Target, a retroviral-like aspartic protease family protein from Pyrobaculum aerophilum: MIFVDYLVGHVFVKARFVGDRGDKIADALINTGATYTVIPRRLAEEIGAPRTGIYAEVKTAYGVVKLELTHVVLEIEGTRALEAVLVSDSLEIPLIGVRTLEGL

Starting antibody Fv (H: heavy, L: light, each numbered sequentially; target residues are unprefixed): VH: EVQLVESGGGLVQPGGSLRLSCAASGFDIIGYNIHWVRKAPGKGLEWVARILVLRNITRYADSVKGRFTISADTSKNTAYLQMNSLRAEDTAVYYCSRSEFILYPGLGYWGQGTLVTVSS VL: DIQMTQSPSSLSASVGDRVTITCRASQDINFSLAWYQEKPGKAPKLLIYSADYLASGVPSRFSGSRSGTDFTLTISSLQPEDFATYYCQQHGGYSYTFGQGTKVEIK

Predicted starting complex, target first:
């Protein structure tokens, strides 16, 4: 079980998300209460992030959701890394998790 | 404790306008999605609109798009539904509800509802 | 928009019966489905979220399941307080559409 313990933060960063078919730059919310980066389903589809069929159960303060694992290349301020990310059907803006921040 | 209180319902003529309010307490609306859901007499639940308050990102059902506007005032901890060009089929009890903005979109918290009647 | 086809529209059952209600999504919504109970004069109550997770304070006789785009709410042993109207709602698309509802009535 993956845990998301987020605090409402208002710190945004421009991030470039690169998948198999393209890329997109989006304002992403820094979320130091989450281990993994989470991206909206629509963003994953636009860039061609792979459909893996592998779902993780993610516990939040308000319940449990099931999110698909995938990977993207993530670029923030000129620094790039290949990241495992979670995909949310309900999310409107990307959330940058602490593991991603430490890897950059 | 989390509470949502709707107000502003009433009788209005077709083509008229009405503004509903959803006053929130026990939480800060900036961290959540606020929804409007309606139930017309003899009919089922219909999702109407949603706002992600933090970034003012809105969504609307096709049945209300172009006529209704959802908004929020974080200083008053209140969401609004501005309803214009009202039609008889908009007659319903209107509920506001809250969902998580990230990971839990279930509607776990609901107000008591406010009745809107659109008739001649 | 994703359409939710809920069946049956109504059913009659006795206390102790096993009740099954289904929703079919017009396209894949993964696990983005919730179930609600509505009683006259009251706001809806969340029963099941993420297709099969029980909401806090909801009795264990309620359960949800998913098979592809087909979703099921089951009440294992119907109680007097369970006579109500039940709705599914999807949140996998742009709009968050409800099924048309299932009224569960006393036989």

All structures and binding effects here were computed and are not experimental findings.

## Trial 1

With H:I102P, the binder was predicted to bind far worse than the starting design, which remained the reference. In CDR-H3, isoleucine had packed against Y6, L91 and L95; with proline, no reliable complex emerged. Proline may have both shortened this hydrophobic reach and constrained the loop.

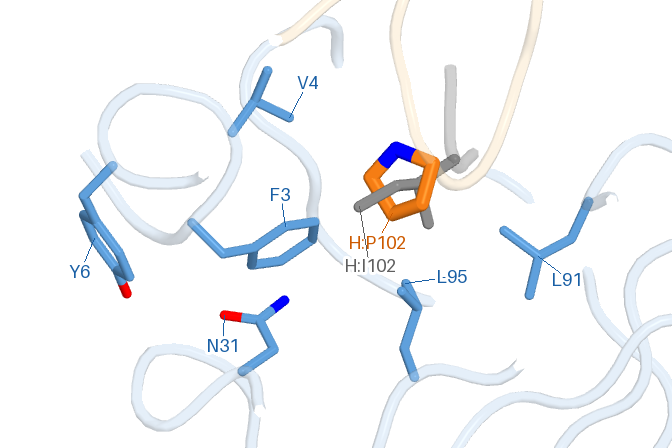
H:I102P near Y6, L91 and L95, with the old side chain gray, the new one orange and target residues blue. Throughout, dashed lines are the polar contacts of just the one model drawn; the discussion ignores those that don't recur across predictions.

## Trial 2

H:F101E+H:I102Y+H:Y104F+H:G108D seemed to help predicted binding and became the reference. H:Y102 kept L91 and L95, took over the L29 contact from H:F101 and hydrogen-bonded to H10. H:F104 settled against Y62 and G63, where tyrosine had only grazed V65. H:E101 and H:D108 made marginal contact. The aromatic packing plausibly helped, but no substitution was isolated.

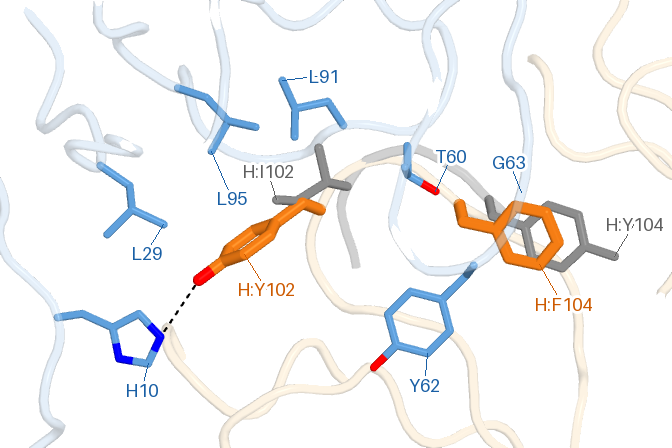
H:I102Y and H:Y104F with H10, L29, Y62, G63, L91 and L95.

## Trial 3

Once L:S50R+L:D52N was made, the modelled interaction was severely undermined. In CDR-L2, L:S50 had hydrogen-bonded to the V64 backbone and L:D52 had formed a salt bridge with K66. The variant could not be placed confidently. Removing an acid and adding a bulky cation beside K66 was probably unfavorable.

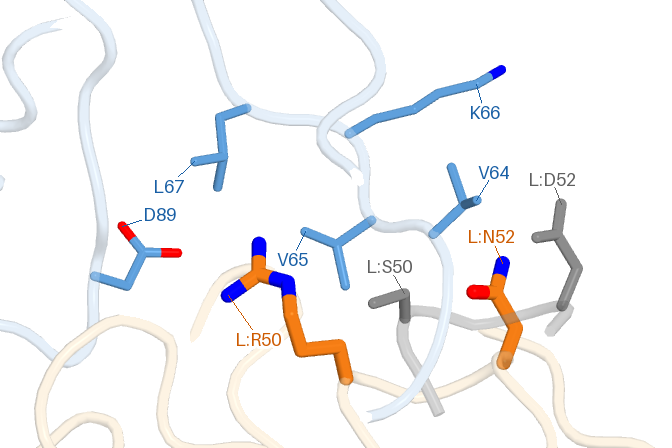
L:S50R and L:D52N near V64, V65 and K66.

## Trial 4

The H:L54M+L:F31Y+L:G93Q+L:Y94D variant was predicted to bind about as before and was not kept. H:M54 retained H10 but traded F12 for V8, while L:Y31 preserved the packing on Y55 and K66. In CDR-L3, L:Q93 gained contacts with R41 and the backbones of R42 and D89, and L:D94 replaced packing on R42 with a salt bridge. These additions brought no net benefit.

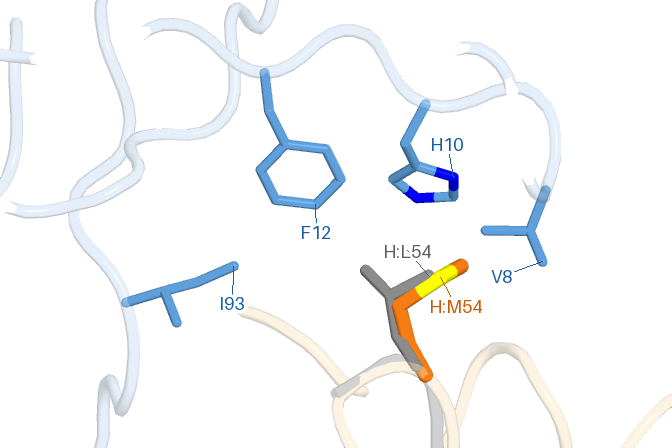
H:L54M with V8, H10, F12 and I93.

## Trial 5

Given H:R55Y+H:I57H+L:F31Q+L:D52Q, the binder was expected to bind far worse, and its placement was uncertain. The substitutions removed the charges that paired H:R55 with D27 and L:D52 with K66. They also put polar groups where H:I57 had packed on E92 and L:F31 on Y55 and K66. Their separate effects were unresolved.

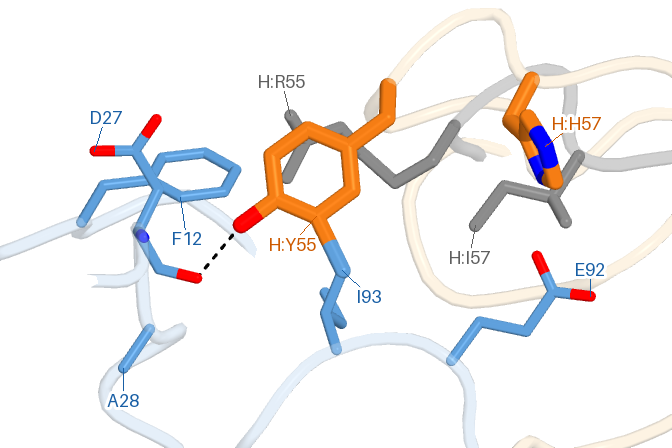
H:R55Y and H:I57H near F12, D27, E92 and I93.

## Trial 6

L:N30Y+L:Y96S appeared to hurt predicted binding. In CDR-L1, asparagine had hydrogen-bonded to R51, Y55 and D89; tyrosine packed more broadly but kept only the bond to R51. L:S96 gave up a faint S90 contact, and H:L103 lost L91 and L95. A compact amide may have suited this polar patch better than a ring.

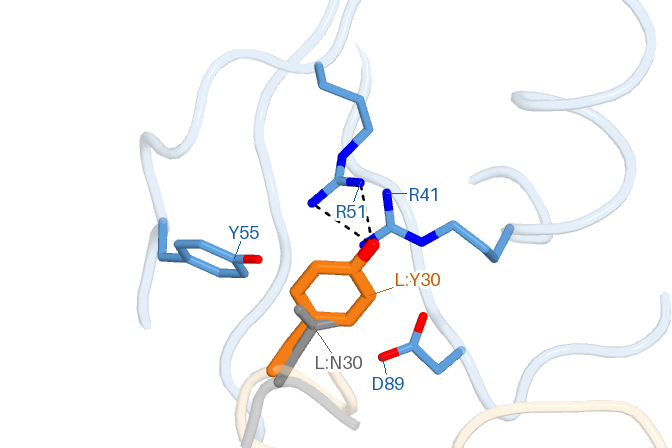
L:N30Y with R41, R51, Y55 and D89.

## Trial 7

With H:F104D in place, the predicted interaction was weakened. Aspartate abandoned Y62 and G63 and only brushed S90, while neighboring H:L103 lost L91 and L95 and gained V65. This lone substitution suggested that the ring both covered the target's Y62 turn and helped seat CDR-H3.

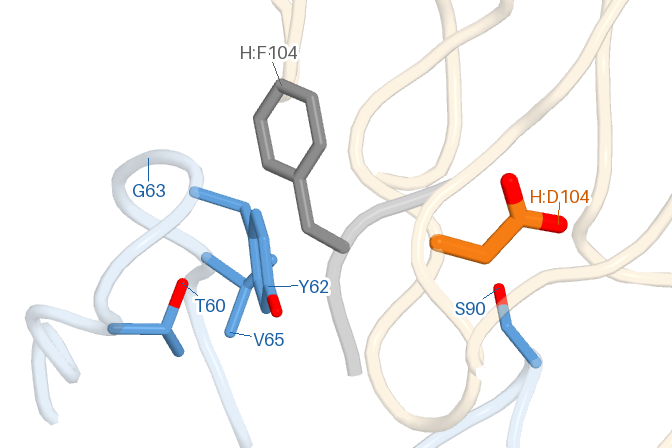
H:F104D near Y62, G63, V65 and S90.

## Trial 8

The L:N30K+L:S50Q+L:D52Q+L:G93Q variant bound more loosely in the model. L:K30 lost the asparagine's hydrogen bonds and brought positive charge close to R51. L:Q50 shifted from the V64 backbone to that of K66, L:Q52 lost the salt bridge, and L:Q93 scarcely reached D89. Poorer charge matching was a plausible cause.

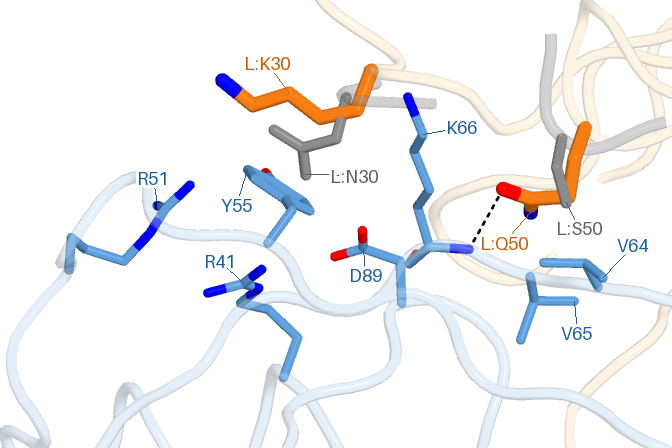
L:N30K and L:S50Q with R51, Y55, V64, K66 and D89.

## Trial 9

With H:Y102N+H:F104R+L:G93S+L:Y94N, predicted binding was far worse. H:N102 kept L91 and L95 but lost H10 and L29. H:R104 bonded to the Y62 backbone but left G63, and H:Y32 lost its hold on Y62. L:S93 made no lasting contact, while L:N94 hydrogen-bonded to R42. The new polar bonds apparently could not replace aromatic packing.

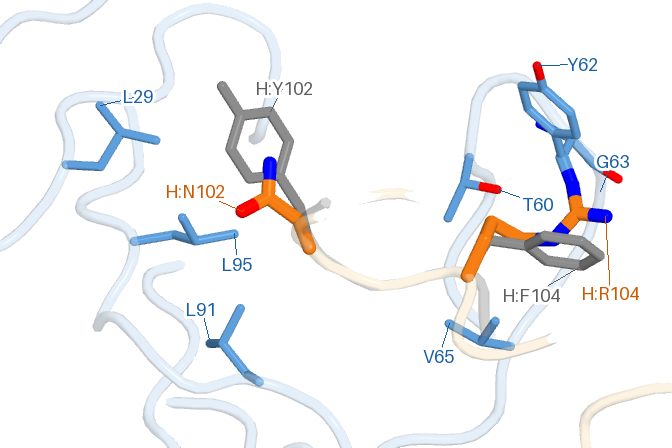
H:Y102N and H:F104R with L29, Y62, G63, L91 and L95.

## Trial 10

H:F104Y+L:Y53S seemed to impair modelled binding. The restored H:Y104 packed on Y62 but not G63. L:Y53 had lain across E57, V64 and K66 and hydrogen-bonded to E57, whereas serine hardly reached that strand surface. The L:S50 bond to V64 also disappeared. Either substitution could have contributed.

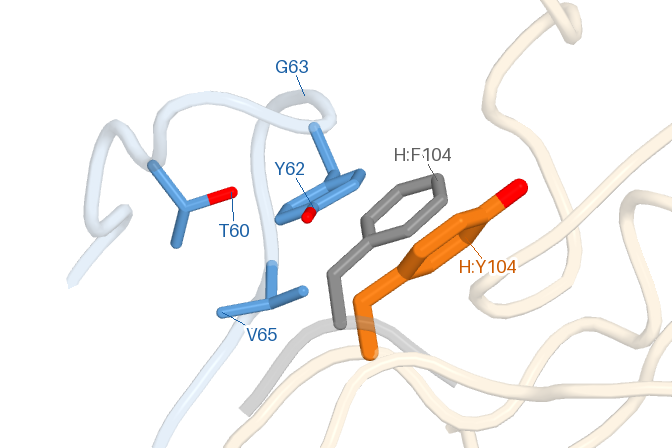
H:F104Y with T60, Y62, G63 and V65.

## Trial 11

Once H:I30D+H:L54F was made, the predicted interaction was strengthened, and the variant became the reference. In CDR-H2, H:F54 kept H10 and F12 and extended to I93. H:L103 gained packing and a backbone hydrogen bond with Y6, although H:R55 lost its salt bridge to D27. Neither residue at H:30 made steady contact, so the larger ring was the likelier, though unproven, contributor.

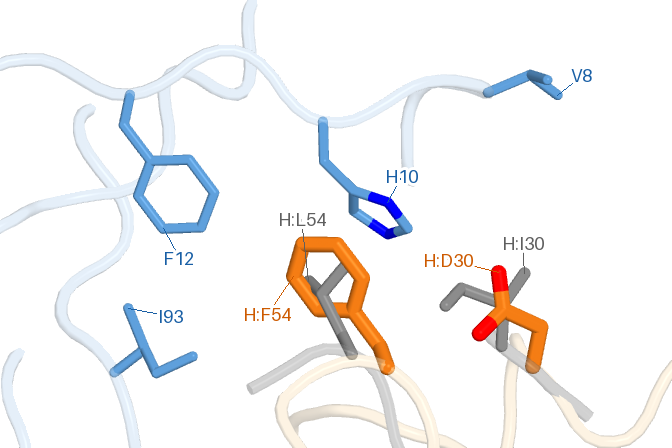
H:L54F and H:I30D with V8, H10, F12 and I93.

## Trial 12

The H:E100D variant was predicted to bind more tightly and became the reference. Both acids hydrogen-bonded to Y6 and packed against Y6 and Y62, so the contacts did not explain the gain. The shorter side chain may have held the same arrangement with less flexibility to lose.

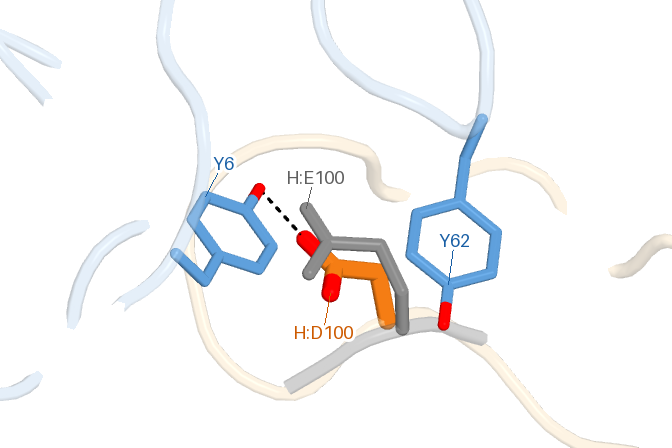
H:E100D with Y6 and Y62.

## Trial 13

Given H:L103W, the binder was expected to bind far worse. Leucine had nestled among V4, Y6, T60, L67 and L91. Tryptophan kept V4 and T60 and reached V38 and L95, but lost the rest, including the backbone bond to Y6. CDR-H2 contacts also loosened, suggesting that the indole was too large to fit without shifting the binder.

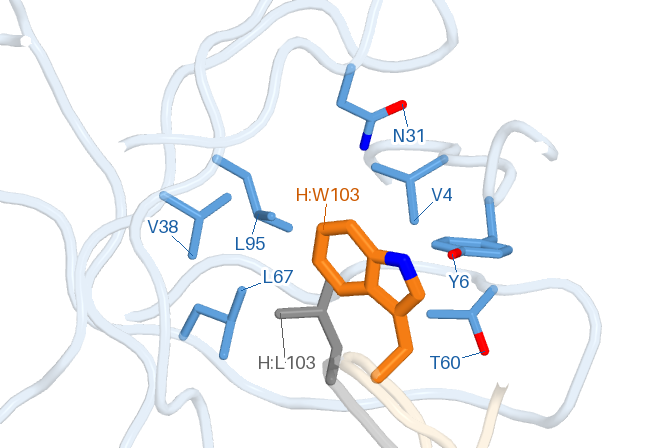
H:L103W with V4, Y6, V38, T60, L67 and L95.

## Trial 14

H:D30A+H:I57E+H:L103M+L:G92R appeared very damaging to predicted binding, leaving no dependable model of the complex. H:D30 and L:G92 had been peripheral, near H10 and D89. H:I57 had packed on E92 and I93, so glutamate there risked repulsion from E92, while methionine may have filled the H:L103 pocket less well. No single cause could be assigned.

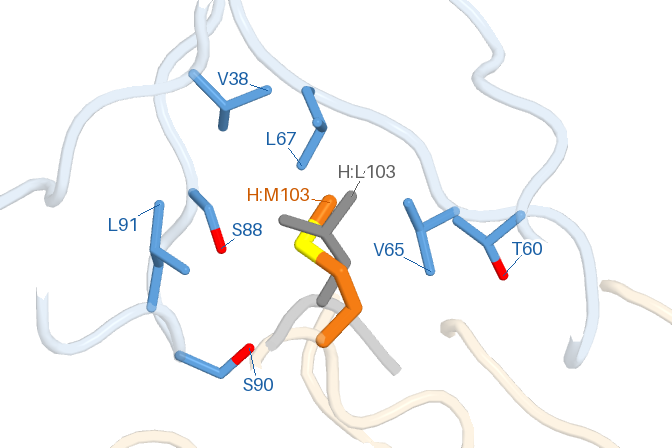
H:L103M near V38, T60, V65, L67 and L91.

## Trial 15

With L:S32R in place, the computed interaction was greatly weakened. Arginine turned the serine's hydrogen bond with D89 into a salt bridge, but L:N30 lost its bonds to R51 and D89, and H:R59 came close to the like-charged R42. The long side chain probably disrupted more than its charge pairing repaid.

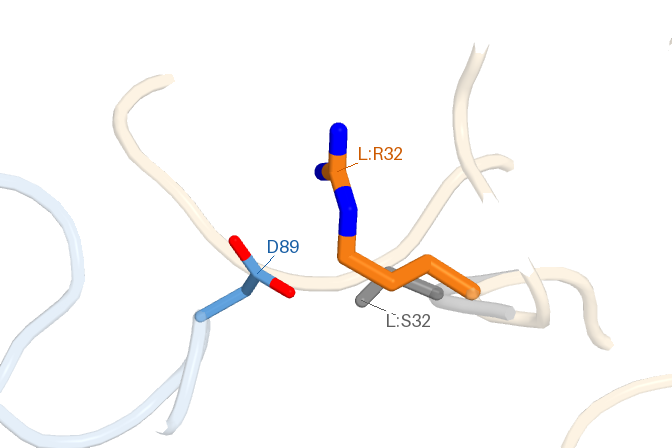
L:S32R with D89.

## Trial 16

The H:R55F variant bound much as before in the model and was not kept. Phenylalanine retained F12 and I93 and added H10 and L29, but adjacent H:F54 lost L29 and I93. The rings seemed to share one surface, redistributing the packing, and new L:Y94 contacts gave no net advantage.

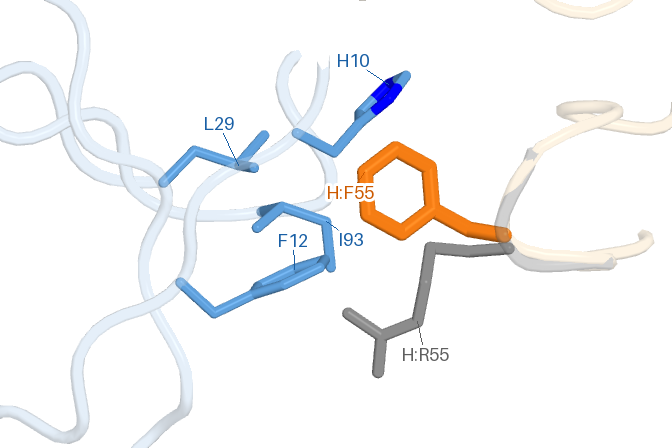
H:R55F with H10, F12, L29 and I93.

## Final design and target preferences

The best design, from trial 12, carried H:I30D+H:L54F+H:E100D+H:F101E+H:I102Y+H:Y104F+H:G108D and the original light chain. It had a confidently modelled interface and was predicted to bind far better than the start.

Final sequence: VH: EVQLVESGGGLVQPGGSLRLSCAASGFDIDGYNIHWVRKAPGKGLEWVARILVFRNITRYADSVKGRFTISADTSKNTAYLQMNSLRAEDTAVYYCSRSDEYLFPGLDYWGQGTLVTVSS VL: DIQMTQSPSSLSASVGDRVTITCRASQDINFSLAWYQEKPGKAPKLLIYSADYLASGVPSRFSGSRSGTDFTLTISSLQPEDFATYYCQQHGGYSYTFGQGTKVEIK

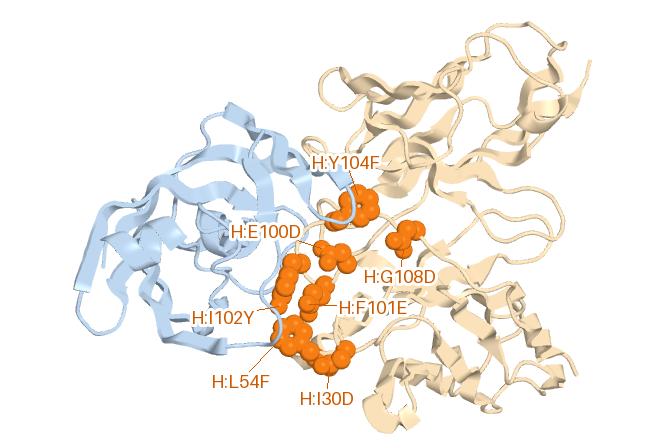
The final complex, with the target pale blue, the binder pale orange and side chains differing from the start as orange spheres.

The predictions favored a CDR-H3 fitted to the target's hydrophobic surface: leucine at H:103 among V4, Y6, L67 and L91, tyrosine at H:102 spanning H10, L29, L91 and L95, phenylalanine at H:104 over Y62 and G63, and a short acid at H:100 beside Y6. In CDR-H2, the favored design had an aromatic H:54 against F12 and I93, with H:R50 and H:R59 pairing with E92. H:55 tolerated arginine or phenylalanine.

On the light chain, the predictions favored compact hydrogen-bonding residues at L:30, L:32 and L:50, an acid at L:52 facing K66, and aromatics at L:31 and L:53, although only L:32 was tested alone. They argued against proline at H:102, tryptophan at H:103, aspartate at H:104 and arginine at L:32 and, less directly, against positive charge near R51 or K66.